Side-chain replacements in a minibinder against a Leptospiraceae ROK domain protein

The starting design was a 68-residue minibinder that laid its second helix across a largely hydrophobic face of a ROK domain protein from Leptospiraceae, with its strands alongside a target helix.

Target sequence: MVILTLGTGLGGGWVYQGKLFDGYKGSGMEAGHVTYLPNGPLCGCGQRGCTETYFSASGFLNRYQEKTGNSLNSAEEFFDRNRKGETVASILLNEGIEALAQLCRGLIHTINPEKIVFTGGLVYSWDLFGNSLKERIQELIFPIFRTYTQILPGGNISGTLGAAALCMENQE

Starting binder: MYRLDITVKKSKKSKKKRHASVEVSEEELSGFPGFSLEEKIEDVQDIIIVFLFMKYGYKNVEIKTTEL

Folding the sequences together gives this model.
């Protein structure tokens, strides 16, 4: 399973048979820093056009400010403007969906995961982007993969994750 | 209700063995689209594994799940 975490940034990991794919020297995968457009927005990593700059809370808020001159207070406000049909918010979301779909295409074609599961706070707005994302991925991948990889929202286990974090921090 | 017993083995990022015991409810598991309870539990375990890696750099994580 590949897990993509849609939060302040775009993170992820690959778990195979209950074990994290940790890569060479345990560096894992940096899915959010796979380039979508080489001439895209400046990323916090120092490169341009990382997928994270297109589909993350910070990415949406930065691009919204750059396009309109106005700052939003949160990703929730960005998605509320999408629900109200604001043209700029819809354009930015659709650009984000394309970037995320291209990342998923790359993952499907390189490692052929059984499923890609989305977690993190932006998944609360899955109804706005999930169907469009799935449709776009289907268009982009080789036909043989169209029945293989499932594209799924994760359930809400934020309480369980918070409890795990507290337990780990209390053992320092 | 299910108890997840999480063990983090020693590594460069975790200089000592760590343990957490947390719970996930059947209600929380129902939010996952898997066909079986076993598939949903595996998805929760995998999400926790990636979460601990992203937050703390923990790479050697094992999870055992027990029905309460």

The binder's second helix covered target strand residues Met1, Ile3 and Val15 and reached target helix residues Leu161 and Ala165, while several binder side chains surrounded target Met168. None of these binders was made or assayed, so all structures and binding effects are predictions. Each variant was built on and compared with the working design, meaning the best so far, initially the starting sequence.

The first variant combined Ile6 to Val, Gly31 to Gln and Ile49 to Ala, and ranked about the same. Gln31, in the first helix, hydrogen bonded to the backbone of target Asn156, but Val6 only grazed target Met168, and Ala49 let go of target Val15 and Leu20. Gains and losses may have cancelled, and the replacements were not kept.

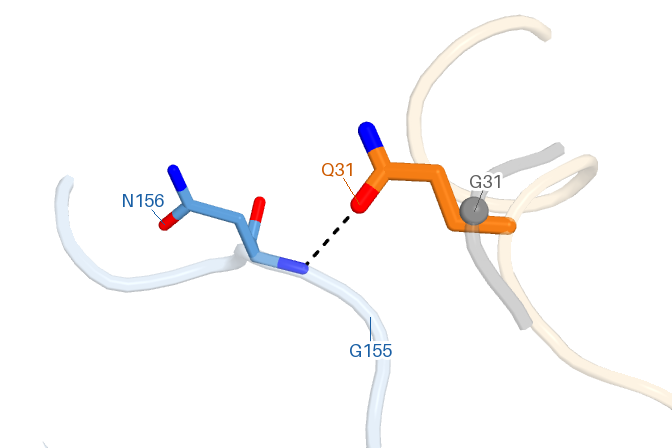
Gly31 to Gln beside target Gly155 and Asn156, with the old side chain gray, the new one orange and target residues blue. Throughout, dashed lines are the polar contacts of just the one model drawn; the discussion ignores those that don't recur across predictions.

Phe32 to Tyr underperformed in silico. This loop residue still lay against target Gly154, Gly155 and Ile157 and added a hydrogen bond to the Gly155 backbone, while binder Val44 lost target Ile157. The new bond perhaps failed to repay the cost of taking a hydroxyl out of water.

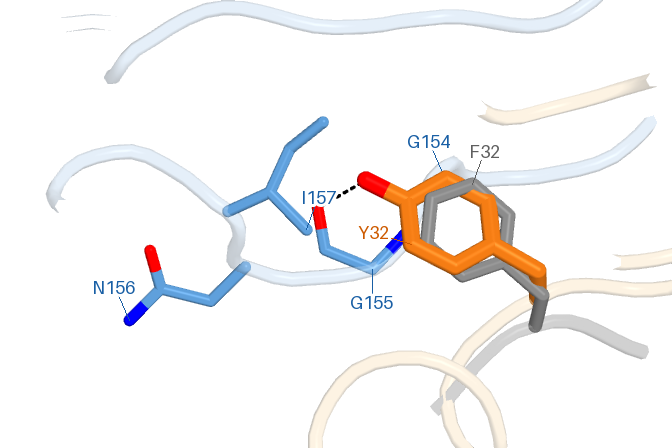
Phe32 to Tyr with target Gly154 through Ile157.

Replacing Pro33 with Gly left the ranking essentially unchanged. The loop exchanged packing against target Leu152 for a backbone hydrogen bond with target Pro153, apparently an even trade, and proline stayed.

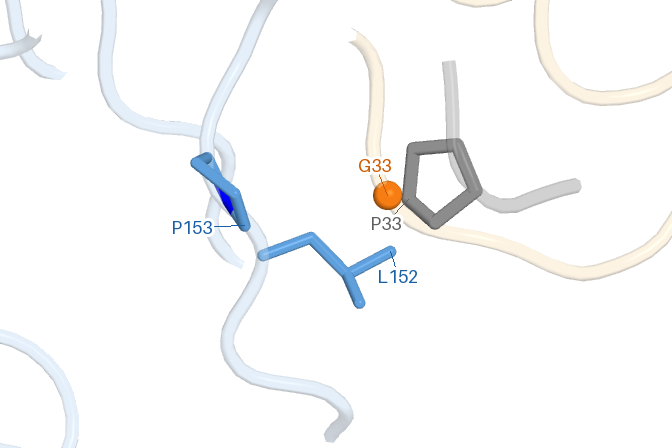
Pro33 to Gly near target Leu152 and Pro153.

For Lys59 to Val, the predicted effect was neutral. The loop lysine had touched target Leu20 and hydrogen bonded to the backbone of target Gly26, whereas valine rested on target Asp22. Lysine was retained, though its contacts seemed dispensable.

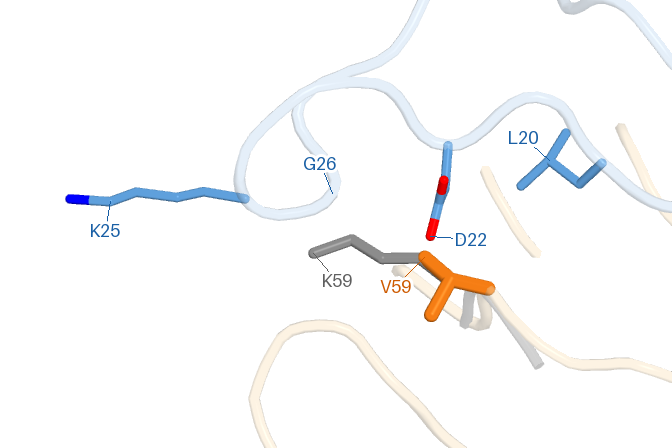
Lys59 to Val among target Leu20, Asp22 and Gly26.

Val44 to Met, Phe51 to Met and Phe53 to Tyr, all in the second helix, together ranked worse. Met44 lost target Ile157. Met51 kept target Leu161 but left Ala165 for Thr5 and Ile157, and Tyr53 hydrogen bonded to the backbone of target Gly26. Binder Glu23 also lost its backbone hydrogen bond to target Thr160. No single replacement could be blamed.

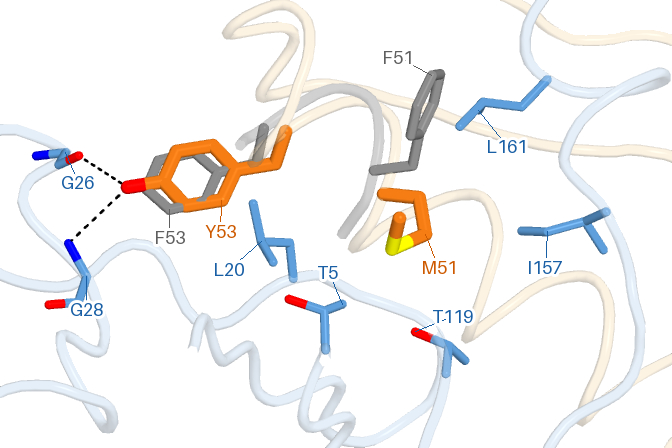
Phe53 to Tyr and Phe51 to Met with target Thr5, Leu20, Gly26 and Leu161.

Phe51 to Leu alone was predicted to weaken binding greatly. The ring had spanned target Leu161 and Ala165, but leucine reached only Leu161. Binder Leu52 also came off target Met168, and the bond from binder Glu23 to target Thr160 disappeared. The site seemed to need the ring's size and shape as well as its hydrophobicity.

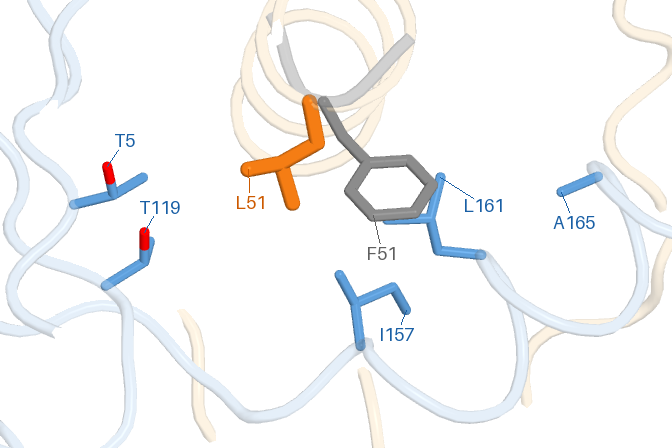
Phe51 to Leu near target Leu161 and Ala165.

A variant carrying Asp46 to Phe, Ile48 to Phe and Met54 to Gln ranked far worse. Phe46 added target Gly18, and Phe48 spread over target Ile157, Thr160, Leu161 and Ala164. Gln54 swapped nonpolar packing for hydrogen bonds to target Thr5 and the Gly12 backbone. Binder Glu23 and Tyr56 each lost a hydrogen bond to the target helix, suggesting that the combination disturbed the fit.

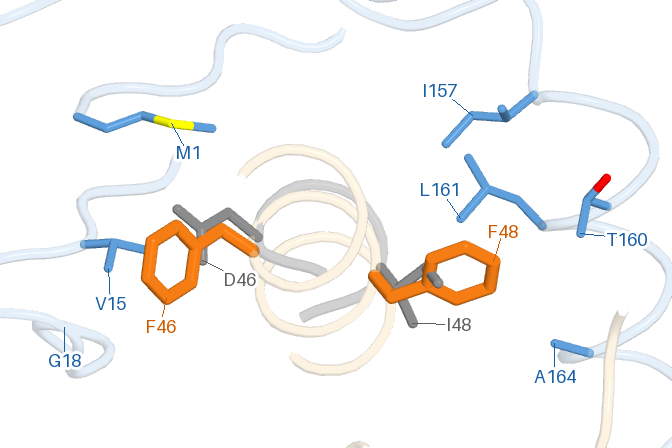
Asp46 to Phe and Ile48 to Phe with target Met1, Val15, Ile157 and Leu161.

The predicted effect of Ile49 to Phe was strongly negative. Isoleucine had fitted against target Val15 and Leu20, and with phenylalanine the binder could not be placed reliably. The ring may have been too bulky there.

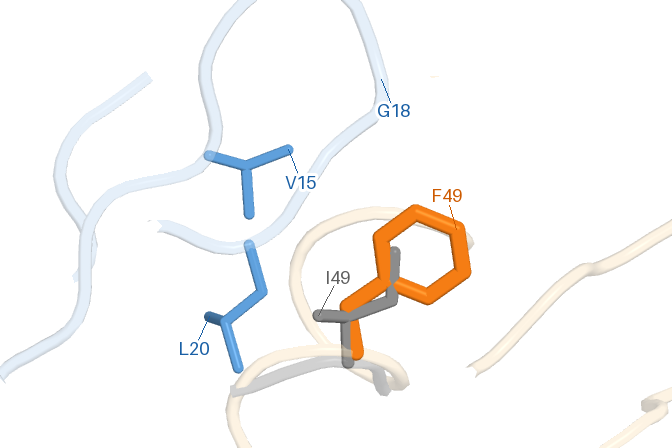
Ile49 to Phe near target Val15, Gly18 and Leu20.

Asp46 to Val, Ile47 to Asn and Val50 to Trp together underperformed badly in silico, with no dependable docking arrangement. Ile47 had sat against target Ile3, Thr119 and Ile157, and Val50 against target Ile3 and Gly13. A polar amide or a large ring could plausibly have disrupted that close packing.

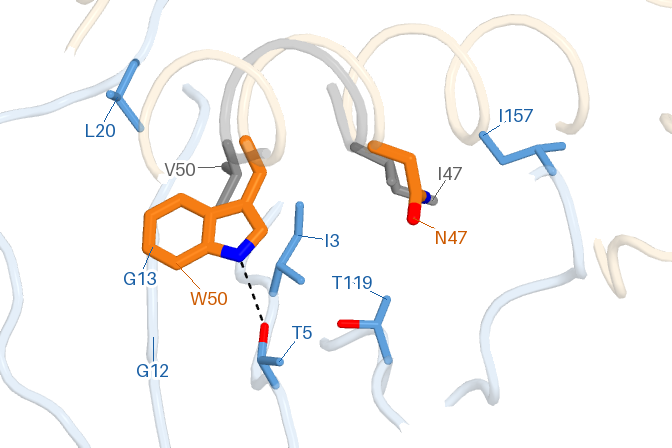
Val50 to Trp and Ile47 to Asn with target Ile3, Gly13, Thr119 and Ile157.

Tyr58 to Val ranked worse. The loop tyrosine had helped cover target Met168, whereas the shorter valine lost that contact and merely brushed target Leu20.

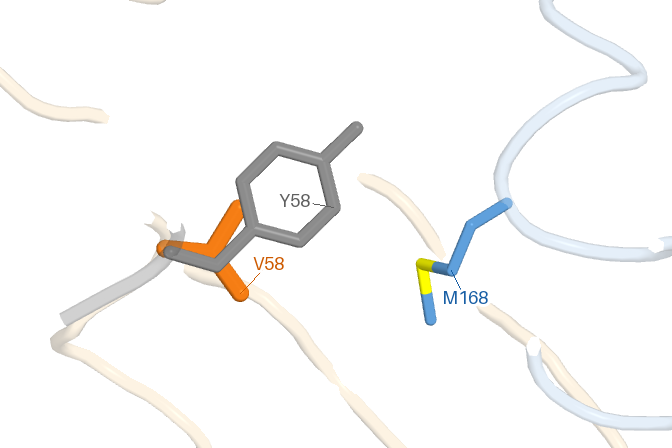
Tyr58 to Val beside target Met168.

At the same position, Tyr58 to Gln ranked far worse. Glutamine also left target Met168, and in addition binder Ile6 lost that methionine and binder Lys55 lost target Ala165. Both results suggested that a ring covering Met168 was valuable.

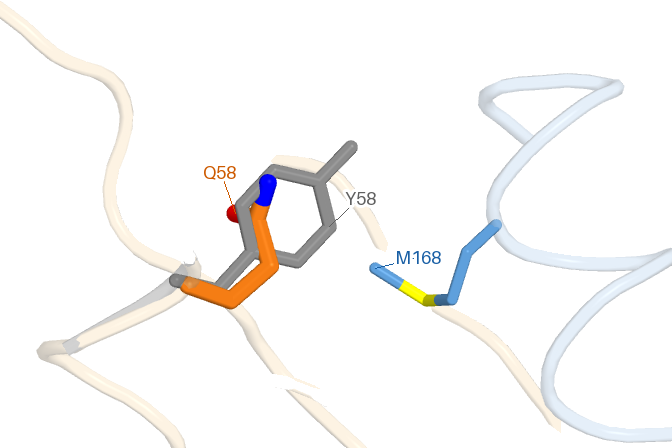
Tyr58 to Gln beside target Met168.

His19 to Glu made no appreciable difference to the ranking and was not adopted. This strand position hydrogen bonded to target Gln171 through its backbone both before and after, which probably explained the tolerance.

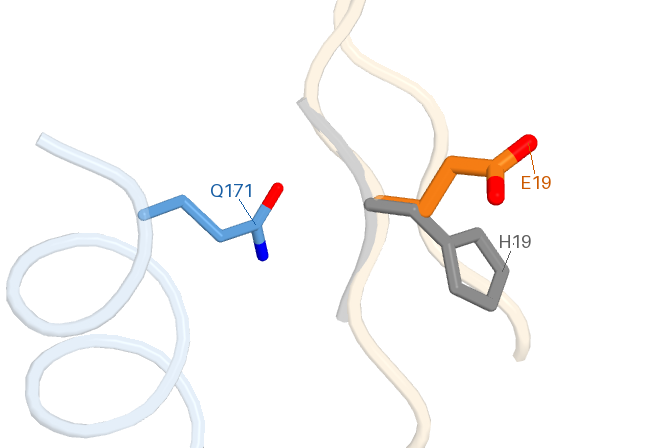
His19 to Glu next to target Gln171.

Together, Lys16 to Ser, Glu28 to Leu and Lys59 to Asp were predicted to weaken binding sharply. Position 16 stayed marginal, but Leu28 could not make glutamate's hydrogen bond to target Thr160, and binder Glu23 lost its bond there too. Asp59 gave up target Gly26 and put a negative charge near target Asp22. Repulsion and lost hydrogen bonds may both have contributed.

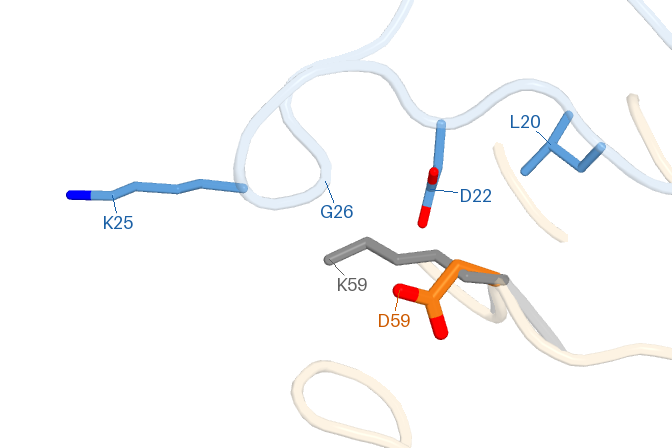
Lys59 to Asp near target Asp22 and Gly26.

Asp46 to Ala outperformed the starting sequence in silico and became the working design. Alanine kept target Met1 and Val15 and added Ile3, while neighboring binder Ile47 gained target Leu161. A carboxylate is costly to bury against nonpolar groups, so removing it likely let the second helix settle more comfortably.

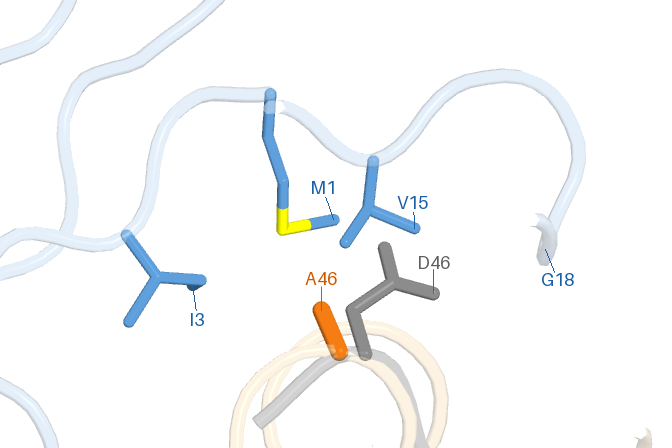
Asp46 to Ala against target Met1, Ile3 and Val15.

On that background, Val22 to Ile, Gly31 to Leu and Val50 to Trp ranked far worse. Ile22 lost target Thr160, and Leu31 lay against target Gly155 and Asn156. Trp50 added target Gly11, Leu20 and a hydrogen bond to Thr5, yet binder Ala46 and Val44 lost target Ile3 and Ile157, respectively. Tryptophan may have propped the helix away from the surface, although it was never tried alone.

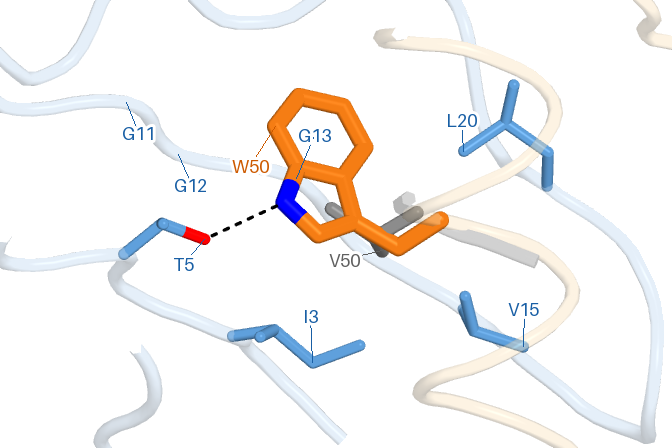
Val50 to Trp over target Ile3, Thr5 and Gly11 through Gly13.

With Arg18 to Lys, Asp43 to Met and Tyr56 to Phe, the predicted effect was positive, and all three joined Ala46 in the working design. Met43 traded a salt bridge with target Lys115 for packing against target Met1, Lys115, Val117 and Leu152. Phe56 shed tyrosine's hydrogen bonds but stayed against target Ala165, Met168 and Glu169, while position 18 shifted from target Met168 to Gln171. Binder Phe35 also gained target Lys115 and Gln150. Broader nonpolar packing was a plausible cause, but the individual contributions were not separated.

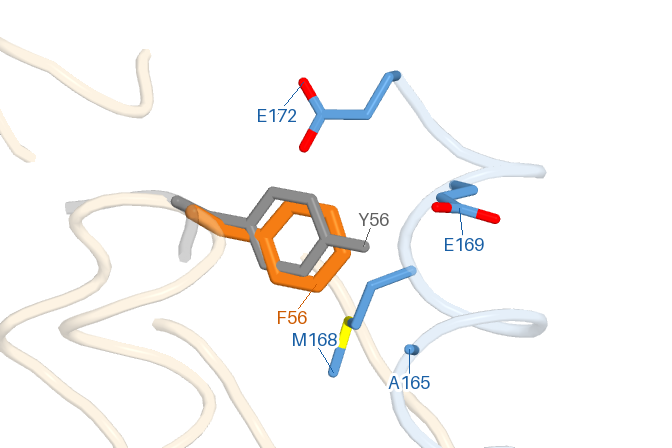
Tyr56 to Phe beside target Ala165, Met168 and Glu169.

Lys59 to Arg ranked level with this working design and was left out. Arginine touched target Asp22 and Gly26 without lysine's hydrogen bond to the Gly26 backbone, consistent with a fairly permissive position.

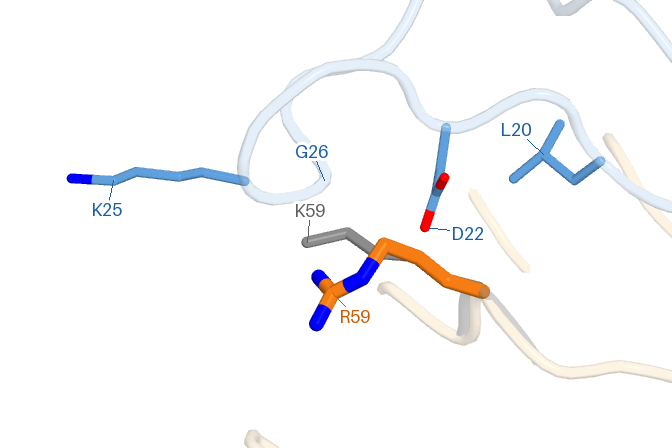
Lys59 to Arg near target Asp22 and Gly26.

Combining Phe35 to Val, Phe51 to Tyr and Lys59 to Arg was predicted to weaken binding. In its loop, Val35 kept target Leu152 but lost Lys115 and Gln150. Tyr51 still met target Leu161 and Ala165, bringing a hydroxyl to a nonpolar site, and Arg59 preserved the bond to target Gly26. Since arginine alone had been neutral, the other two replacements were likelier causes.

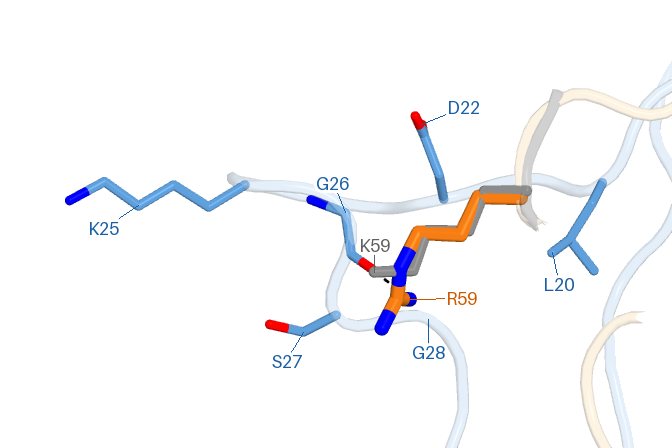
Lys59 to Arg with target Leu20, Asp22 and Lys25 through Gly28.

The best design overall carried Arg18 to Lys, Asp43 to Met, Asp46 to Ala and Tyr56 to Phe. It ranked far better than the start, and its interface was predicted with confidence.

Final binder: MYRLDITVKKSKKSKKKKHASVEVSEEELSGFPGFSLEEKIEMVQAIIIVFLFMKFGYKNVEIKTTEL

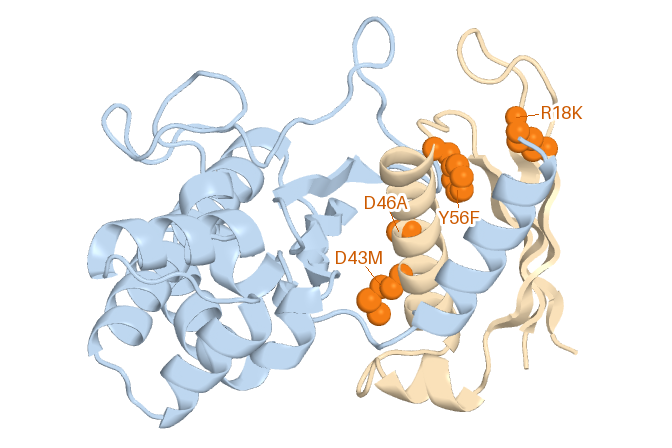
The final complex, with the target pale blue, the binder pale orange and the side chains that differ from the start as orange spheres.

For this target, the predictions favored a closely fitted, nonpolar face on the binder's second helix. That meant small Ala46 against target Met1, Ile3 and Val15, aliphatic Ile47, Ile49 and Val50 beside it, and Phe51 across target Leu161 and Ala165. Met43 and Phe56 extended that face, though they were favored only as a set with Lys18. Around it, the preferred design kept aromatic Phe32 and Phe35, Tyr58 on target Met168, and hydrogen bonds from binder Glu23 and Glu28 to target Thr160. Binder positions 19, 33 and 59 allowed some variation.

The predictions argued against phenylalanine at binder position 49, tyrosine at 32, and removing the ring at 51 or 58. On the weaker evidence of combined replacements, they also disfavored tryptophan at 50, polar side chains at 47 and 54, and an acid at 59 facing target Asp22. Matching side-chain size and polarity to the surface appeared to count for more than adding contacts or hydrogen bonds.